# A nanobody on the helical face of a response regulator

The surface covered by this nanobody ran across neighboring helices and their adjoining loops, mixing acidic side chains with small hydrophobic patches. It belonged to a Cytophagales response regulator containing a CheY-like receiver domain and a helix-turn-helix DNA-binding domain, though the sequence used may represent only one domain.

Target sequence: MNFILIDDEPITLFITKQLFKNVGLSDEVIAFDDPEEALEFLQRHIVSGQVPQVILLDLNMPKISGWDVLMALGPYNEQLKANCLIYLLTSSLDPADIARAKEHPQVKELIHKPLDKHKIKKIQESMGRSR

Starting nanobody: QVQLVESGGGSVQAGGSLRLSCAASGVTGRIFNMGWFRQAPGKQREFVAAIFVAKNDTYYADSVKGRFTITRDNAKNTMYLQMDSLKPEDTAVYYCNALLYPSHPGLGMYWGQGTQVTVSS

Structure prediction before any mutation:
């Protein structure tokens, strides 16, 4: 598995999945609209040695936020750091979120939604550098 | 407040067994998972075993598969790690970890203070 997408907004999730399909990556993305299910999937697969190359993680989710997901992945940083790029997604450029993202060294970048082909290309280039 | 208390650590000769316990108290929400991590002197903390409550799945690091068994008593919020065929390489401080869905929005992560396991040759 190459891309994990976590976003609880149905329209945004649908548009982003279509974007991946349009760039020929639909077989490489697993999408979750429920961060609880996403977290269980991630933790189980990480401990089994099945680490994704990229996590695209929406920050603003009401029950379990993107920050909660980041915190929950913390114990697995050694397994993730070498092989996994984490991108945080936001619909706003809140200075507090920008500052907070910098405090998490496992986070590669905070990206303003929506994703587009250019942003996906830049992510793919970063995946090549992480090898 | 949530507290995790480990017990059962100690000294044993290679080939022996120990059973660790981790009791969770003050839990007002739901447990997502519980697990064990260990840290040997001069090394980074590493994953040992976990139990994922939703599907009751267990997972083990490759270095302990077939020798360690993790179980959970749901009624007591207590997790156990049966450690058999112990090796000197298993010497470490063992930490209990739990991820809980607390009464406030979000998740809570909790760690025990650790219990020493020493395996002599």
């Amino acid at each position: 598995m190459n891309f994990i997408l976590i976003d609880d907004e149905p329209i945004t999730l649908f548009i982003t999945k279509q974007l991946f399909k349009n760039v020929g990556l639909s077989d490489e993305v697993i999408a979750f609209d429920d961060p609880e299910e996403a977290l269980e999937f991630l933790q189980r697969h990480i401990v089994s040695g099945q680490v994704p190359q990229v996590i695209l993680l929406d920050l603003n989710m009401p029950k379990i936020s993107g920050w909660d997901v980041l915190m929950a992945l913390g114990p697995y940083n050694e397994q993730l750091k070498a092989n996994c790029l984490i991108y945080l997604l936001t619909s706003s450029l809140d200075p507090a979120d920008i500052a907070r993202a910098k405090e998490h060294p496992q986070v590669k970048e905070l990206i303003h939604k929506p994703l587009d082909k250019h942003k996906i290309k830049k992510i793919q280039e970063s995946m090549g550098r992480s090898r | 407040q949530v507290q995790l208390v480990e017990s059962g650590g100690g000294s044993v000769q290679a080939g022996g067994s120990l059973r660790l316990s981790c009791a969770a108290s003050g839990v007002t929400g739901r447990i997502f998972n519980m697990g064990w991590f260990r840290q040997a002197p001069g090394k980074q903390r590493e994953f040992v075993a976990a139990i994922f409550v939703a599907k009751n799945d267990t997972y083990y690091a490759d270095s302990v598969k077939g020798r360690f068994t993790i179980t959970r008593d749901n009624a007591k919020n207590t997790m156990y790690l049966q450690m058999d065929s112990l090796k000197p390489e298993d010497t470490a401080v063992y930490y209990c970890n739990a991820l809980l869905y607390p009464s406030h929005p979000g998740l809570g992560m909790y760690w025990g203070q650790g219990t020493q396991v020493t395996v002599s040759s």

All structures and outcomes here were computed, and none was confirmed by experiment. Residues are numbered sequentially along each chain, without an antibody numbering scheme.

At the start, the binder's CDR1 and CDR2 loops faced the target helix carrying Glu36, Glu40, Gln43 and Arg44. CDR3 lay across target Lys63, Ile64, Asp68, Met71 and Ala72, while framework residues reached Pro75 and Tyr76. Each round made replacements in the binder and was compared with the parent sequence, the best design up to that point.

## The CDR3 and CDR2 contacts

In round 1, Leu107Val was strongly disfavored by the calculation. This CDR3 leucine had packed against target Asp68, and with valine the complex could not be placed reliably. Valine is shorter and branches next to the backbone, so it may have lacked the reach needed here. The starting design remained the parent sequence.

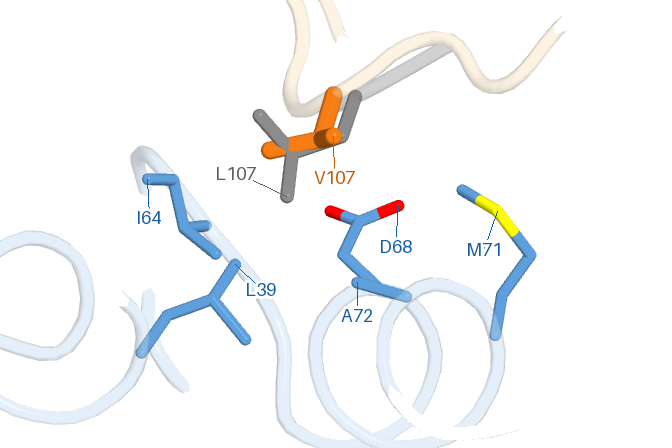
Leu107Val near target Ile64, Asp68 and Met71, with the old side chain in gray, the new one in orange and target residues in blue. Here and below, any dashes link polar atoms that lie close in one sampled model; the text goes by what most predictions agree on, which may be fewer bonds.

Round 2 combined Phe52Trp with Ser103Pro and came out far ahead in the prediction. In CDR2, phenylalanine had rested on target Gln43, Arg44 and Val47. Tryptophan lay against Glu40 and Gln43 and hydrogen-bonded to Gln43, while binder Asp57 now sat near the like-charged Glu40. CDR3 position 103 made no lasting contact in either form. An indole offers both a broad face and a hydrogen-bond donor, which plausibly suited this polar helix, but proline could also have helped by stiffening its loop. Both replacements were carried forward.

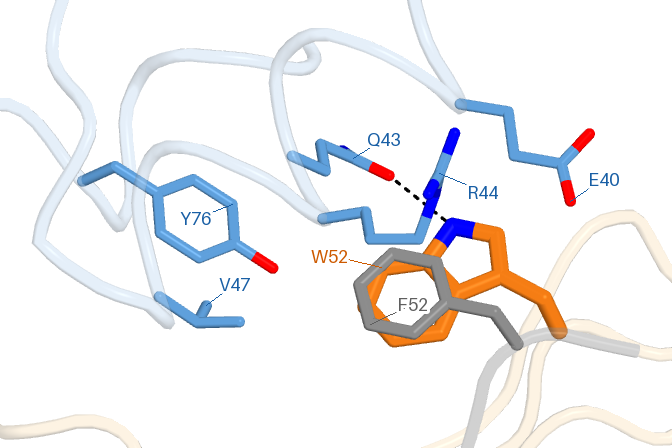
Phe52Trp beside target Glu40, Gln43, Arg44 and Val47.

## The Met71 patch and CDR1

Phe32Leu, Leu99Val and Met109Gln together fell far behind in round 3. In the parent sequence, Phe32 of CDR1 had touched target Glu36, Leu39 and Glu40. In CDR3, Leu99 and Met109 had shared target Met71 and Ala72, with Met109 also reaching Pro75. The variant gave no dependable binding arrangement, and no single replacement could be blamed.

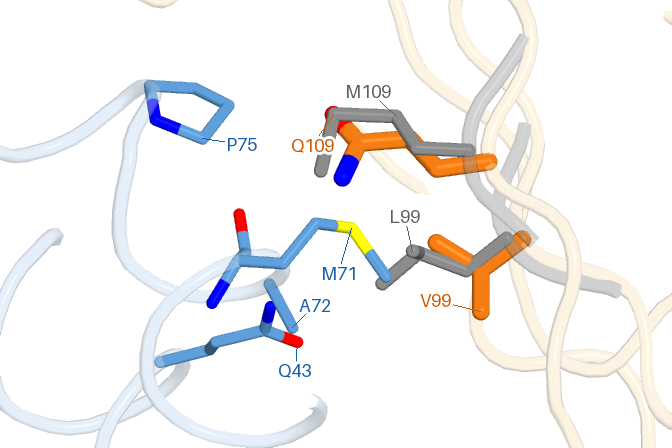
Met109Gln and Leu99Val, overlaid on the earlier pose, near target Met71, Ala72 and Pro75.

Round 4 tested Met109Gln alone, and the calculation disfavored it heavily. Glutamine still touched target Met71 and Pro75 and added a hydrogen bond to the Met71 backbone, but no longer met Ala72. The likely cost was a polar amide on a nonpolar patch: one new hydrogen bond need not repay the loss of contact with water.

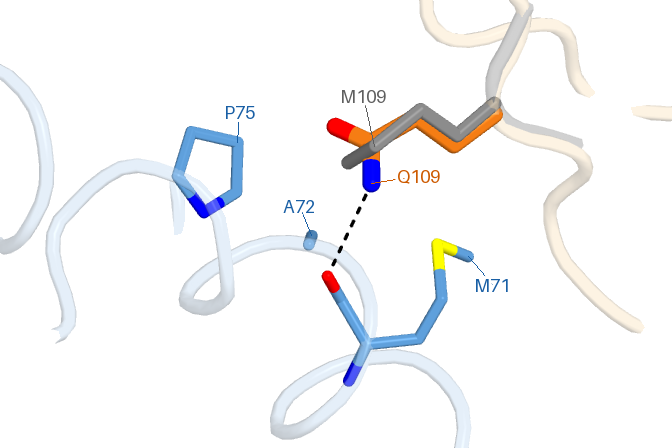
Met109Gln against target Met71, Ala72 and Pro75.

Pairing Leu99Val with Met109Gln in round 5 also left the design far behind. Both residues covering target Met71 and Ala72 were altered, one shortened and one made polar, and the binder's position became uncertain. Since glutamine was already costly alone, this said little about valine.

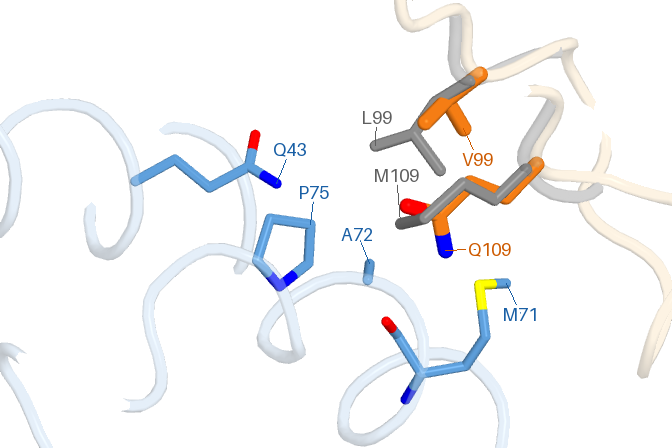
Met109Gln and Leu99Val superimposed on the earlier pose, with target Gln43, Met71, Ala72 and Pro75.

Round 6 made Arg30Pro, Phe32Leu and Asn33Lys in CDR1, a set the calculation strongly disfavored. Arg30 had formed a salt bridge with target Glu36, Phe32 had packed beside it, and Asn33 had hydrogen-bonded to Gln43. No trustworthy pose emerged. Proline cannot form that salt bridge, and lysine is much longer than asparagine, but their effects could not be separated.

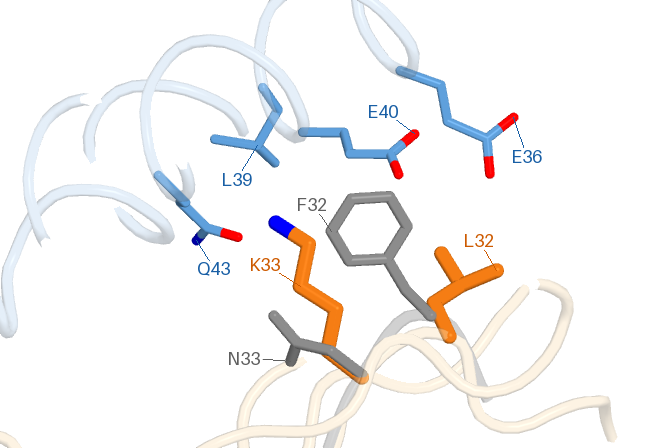
Asn33Lys and Phe32Leu, overlaid on the earlier pose, near target Glu36, Leu39, Glu40 and Gln43.

With Arg30Pro and Met109Gln, round 7 came out far behind. The pair removed the charge facing target Glu36 and the nonpolar side chain covering Met71, Ala72 and Pro75, and the docking was again unreliable. Glutamine alone could have explained the result. Nothing from rounds 3 to 7 was kept.

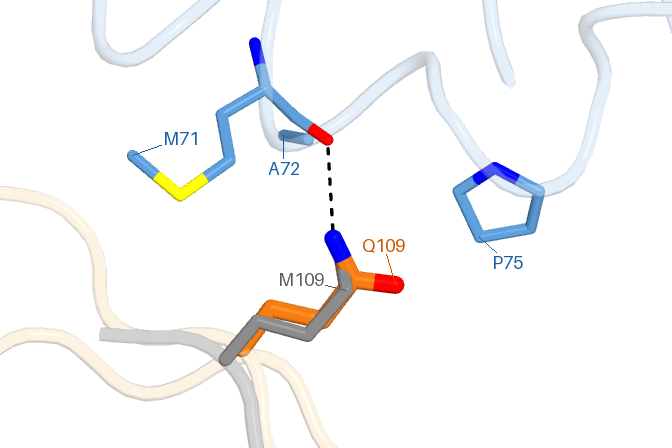
Met109Gln beside target Met71, Ala72 and Pro75.

## Along the helix from Glu36 to Arg44

In round 8, the CDR2 replacements Trp52Gln and Tyr59Asp were disfavored by a wide margin and dropped. Trp52 had covered target Glu40 and Gln43, while Tyr59 had packed against Arg44 and hydrogen-bonded to it. Aspartate might seem a natural partner for arginine, yet the model found no convincing placement. Losing both aromatic surfaces, or adding negative charge near Glu40, may have been responsible.

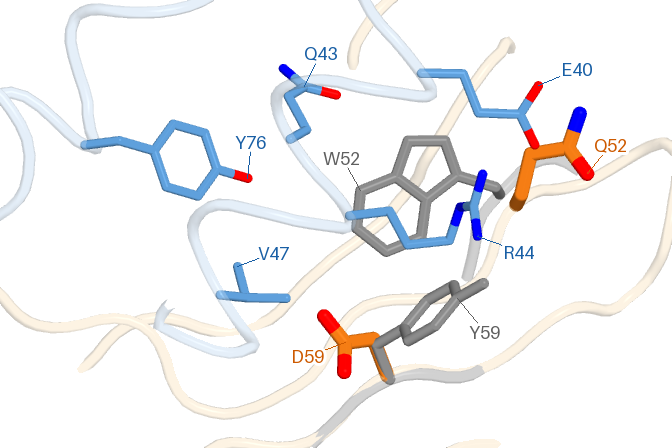
Trp52Gln and Tyr59Asp, laid over the earlier pose, near target Glu40, Gln43 and Arg44.

Round 9 introduced Trp52Tyr, Leu99Phe and Met109Ile, and came out behind in the prediction. Tyrosine retained the contact with target Glu40 and the hydrogen bond to Gln43, but stopped packing on Gln43. Phe99 lost target Met71, Ile109 lost Ala72, and binder Leu107 no longer touched Ile64. These conservative replacements seemed to loosen the fit collectively, and none was retained.

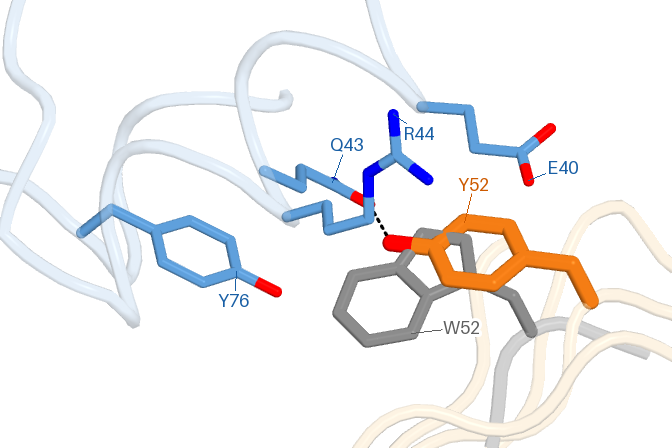
Trp52Tyr beside target Glu40, Gln43 and Arg44.

Phe32Leu, on its own in round 10, was favored by the calculation. Where phenylalanine had touched target Glu36, Leu39 and Glu40, leucine touched only Glu36. The contacts did not explain the gain, although a smaller side chain may have eased crowding. This replacement joined the parent sequence, showing that its presence in the losing combinations of rounds 3 and 6 had been a poor guide to its own effect.

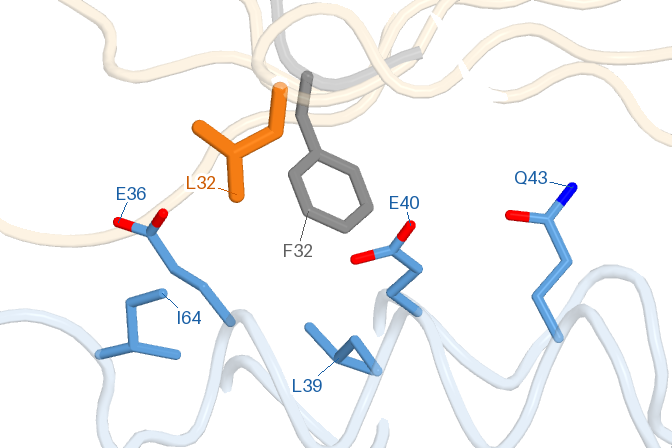
Phe32Leu near target Glu36, Leu39 and Glu40.

Round 11 isolated Arg30Pro, which finished far behind and was discarded. The salt bridge to target Glu36 vanished, proline made no stable contact, and the nanobody adopted a different pose. Arginine probably helped orient the binder, though proline's constraint on the CDR1 backbone may also have mattered.

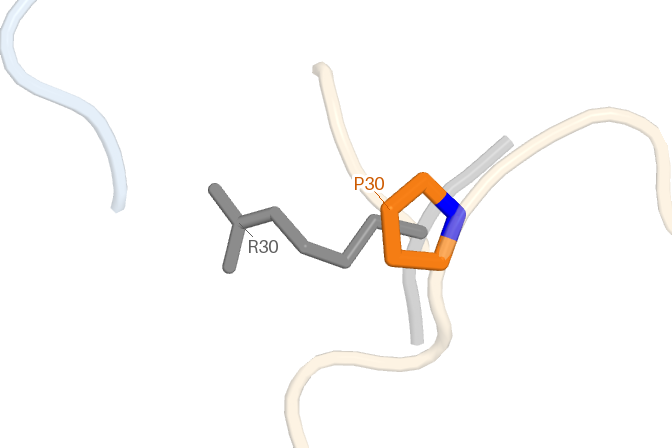
Arg30Pro with the old binder overlaid on the new pose and no target residue close enough to be drawn.

## CDR3 from Ile64 to Pro75

The calculation strongly disfavored Leu99Ile with Tyr101Pro in round 12. Leu99 had packed on target Ala72, which isoleucine only grazed. Tyr101 had lain against Glu36 and Ile64 and hydrogen-bonded to Glu36, whereas proline held no persistent contact. Losing a residue that spanned acidic and hydrophobic parts of the site was a plausible cause, but was not tested separately.

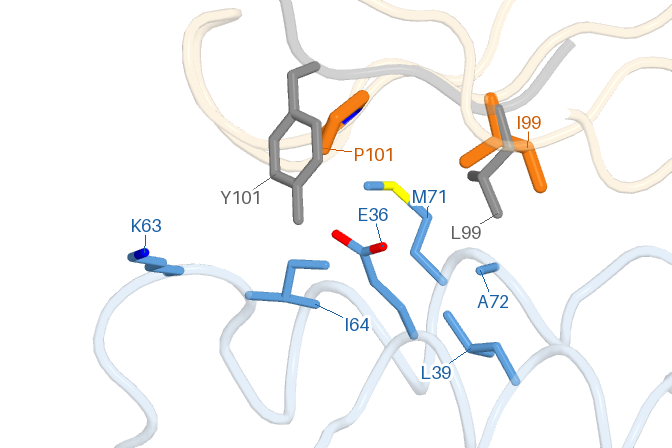
Tyr101Pro and Leu99Ile near target Glu36, Ile64 and Ala72.

Leu99Met and Leu107Phe put round 13 far behind the parent sequence. Methionine preserved the contact with target Ala72. Leu107 had packed on Ile64 and Asp68, with a backbone hydrogen bond to Asp68, but phenylalanine met Met71 instead. Binder Asn33 and Tyr101 lost their hydrogen bonds and Met109 left Ala72, despite new contacts from binder Phe47 to Tyr76 and Asp57 to Glu40. Together with round 1, this suggested that position 107 needed leucine's particular shape.

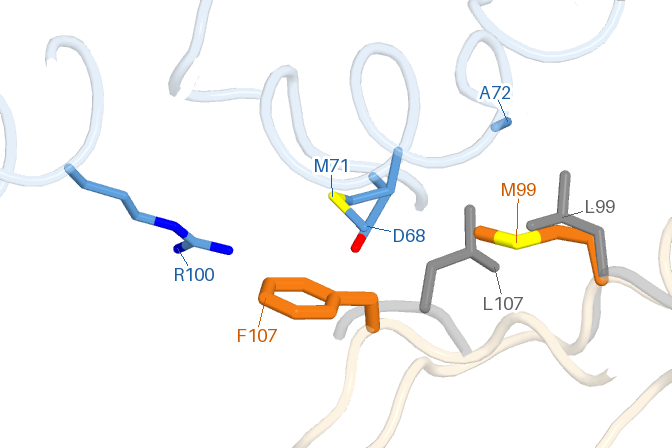
Leu107Phe and Leu99Met near target Asp68, Met71 and Ala72, with the old binder overlaid on the new pose.

In round 14, Gly108Pro was disfavored. Glycine had only brushed target Met71, and proline made no regular contact. However, binder Tyr101 lost its hydrogen bond to Glu36, and Met109 came off Met71. Glycine's backbone freedom probably helped position the surrounding loop.

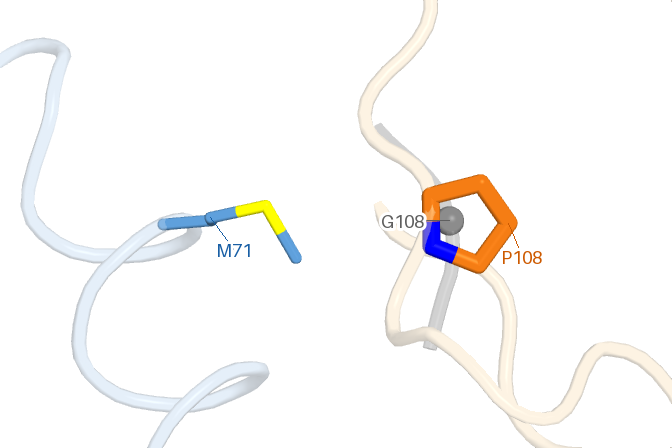
Gly108Pro next to target Met71.

Met109Val, in round 15, came out about level in the prediction. Valine kept target Met71 but gave up Ala72 and Pro75. Set against glutamine, this suggested that nonpolar character mattered more here than length. None of the replacements from rounds 12 to 15 was adopted.

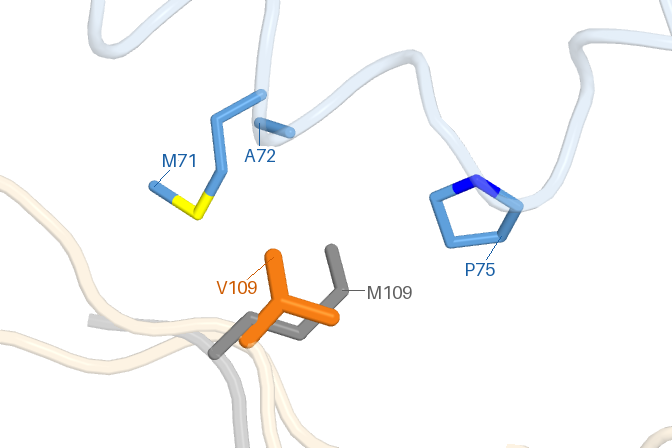
Met109Val beside target Met71, Ala72 and Pro75.

## Around Glu37 and Glu40

Round 16 combined Leu32Ala, Asp57Asn and Leu100Ile and came out ahead. In CDR2, Asp57 had placed a negative charge near target Glu40, whereas neutral asparagine hydrogen-bonded to it. Ala32 only skimmed Glu36, where leucine had packed, and CDR3 position 100 had no consistent contact before or after. Binder Lys55 gained a salt bridge to Glu37, Trp52 reached Glu36 and Phe47 reached Gln43. Meanwhile, the hydrogen bonds from binder Asn33 and the Leu107 backbone were lost, as was Met109's contact with Ala72. Relief of charge repulsion was a reasonable explanation, though no replacement was isolated. All three were kept.

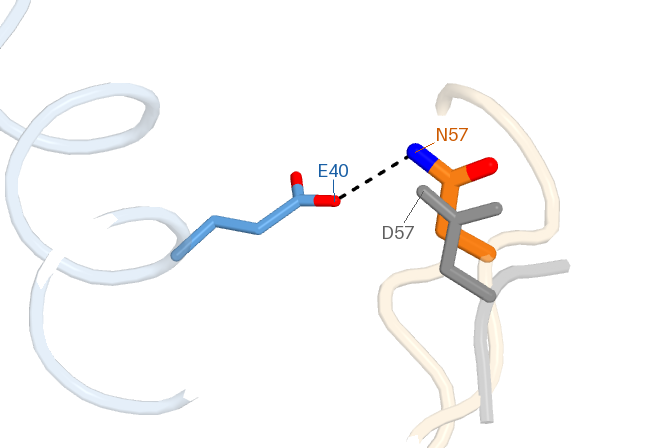
Asp57Asn beside target Glu40.

## The whole interface

The round 16 design was the best overall, far ahead of the start and with a confidently predicted interface. It carried Phe32Ala, Phe52Trp, Asp57Asn, Leu100Ile and Ser103Pro.

Final nanobody: QVQLVESGGGSVQAGGSLRLSCAASGVTGRIANMGWFRQAPGKQREFVAAIWVAKNNTYYADSVKGRFTITRDNAKNTMYLQMDSLKPEDTAVYYCNALIYPPHPGLGMYWGQGTQVTVSS

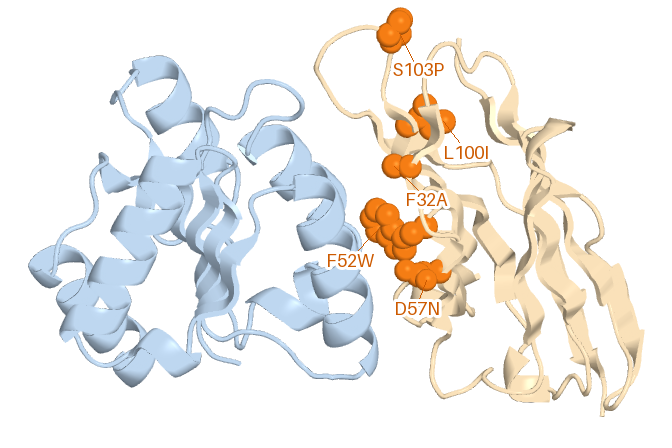
The final complex, with the target in pale blue, the binder in pale orange and side chains that differ from the start as orange spheres.

Along the acidic helix, the predictions favored positive charges and hydrogen-bond donors: binder Arg30 and Tyr101 at target Glu36, Lys55 at Glu37, and Asn57 and Tyr59 at Glu40. The best designs had a broad aromatic, Trp52, over Glu40 and Gln43, and a side chain smaller than phenylalanine at position 32.

On the other side, they favored nonpolar residues: binder Leu107 against target Ile64 and Asp68, methionine or valine at 109 against Met71, and Leu99 at Ala72, although position 99 was never changed alone. Binder Phe37 and Trp111 at target Pro75, and the backbone hydrogen bond from Gly106 to Lys63, persisted but were not tested.

The calculations argued against glutamine at binder position 109, valine at 107 and proline at 30 or 108. On the weaker evidence of combined replacements, they also favored avoiding phenylalanine at 107, the loss of aromatic rings at 52, 59 or 101, and negative charge facing target Glu40.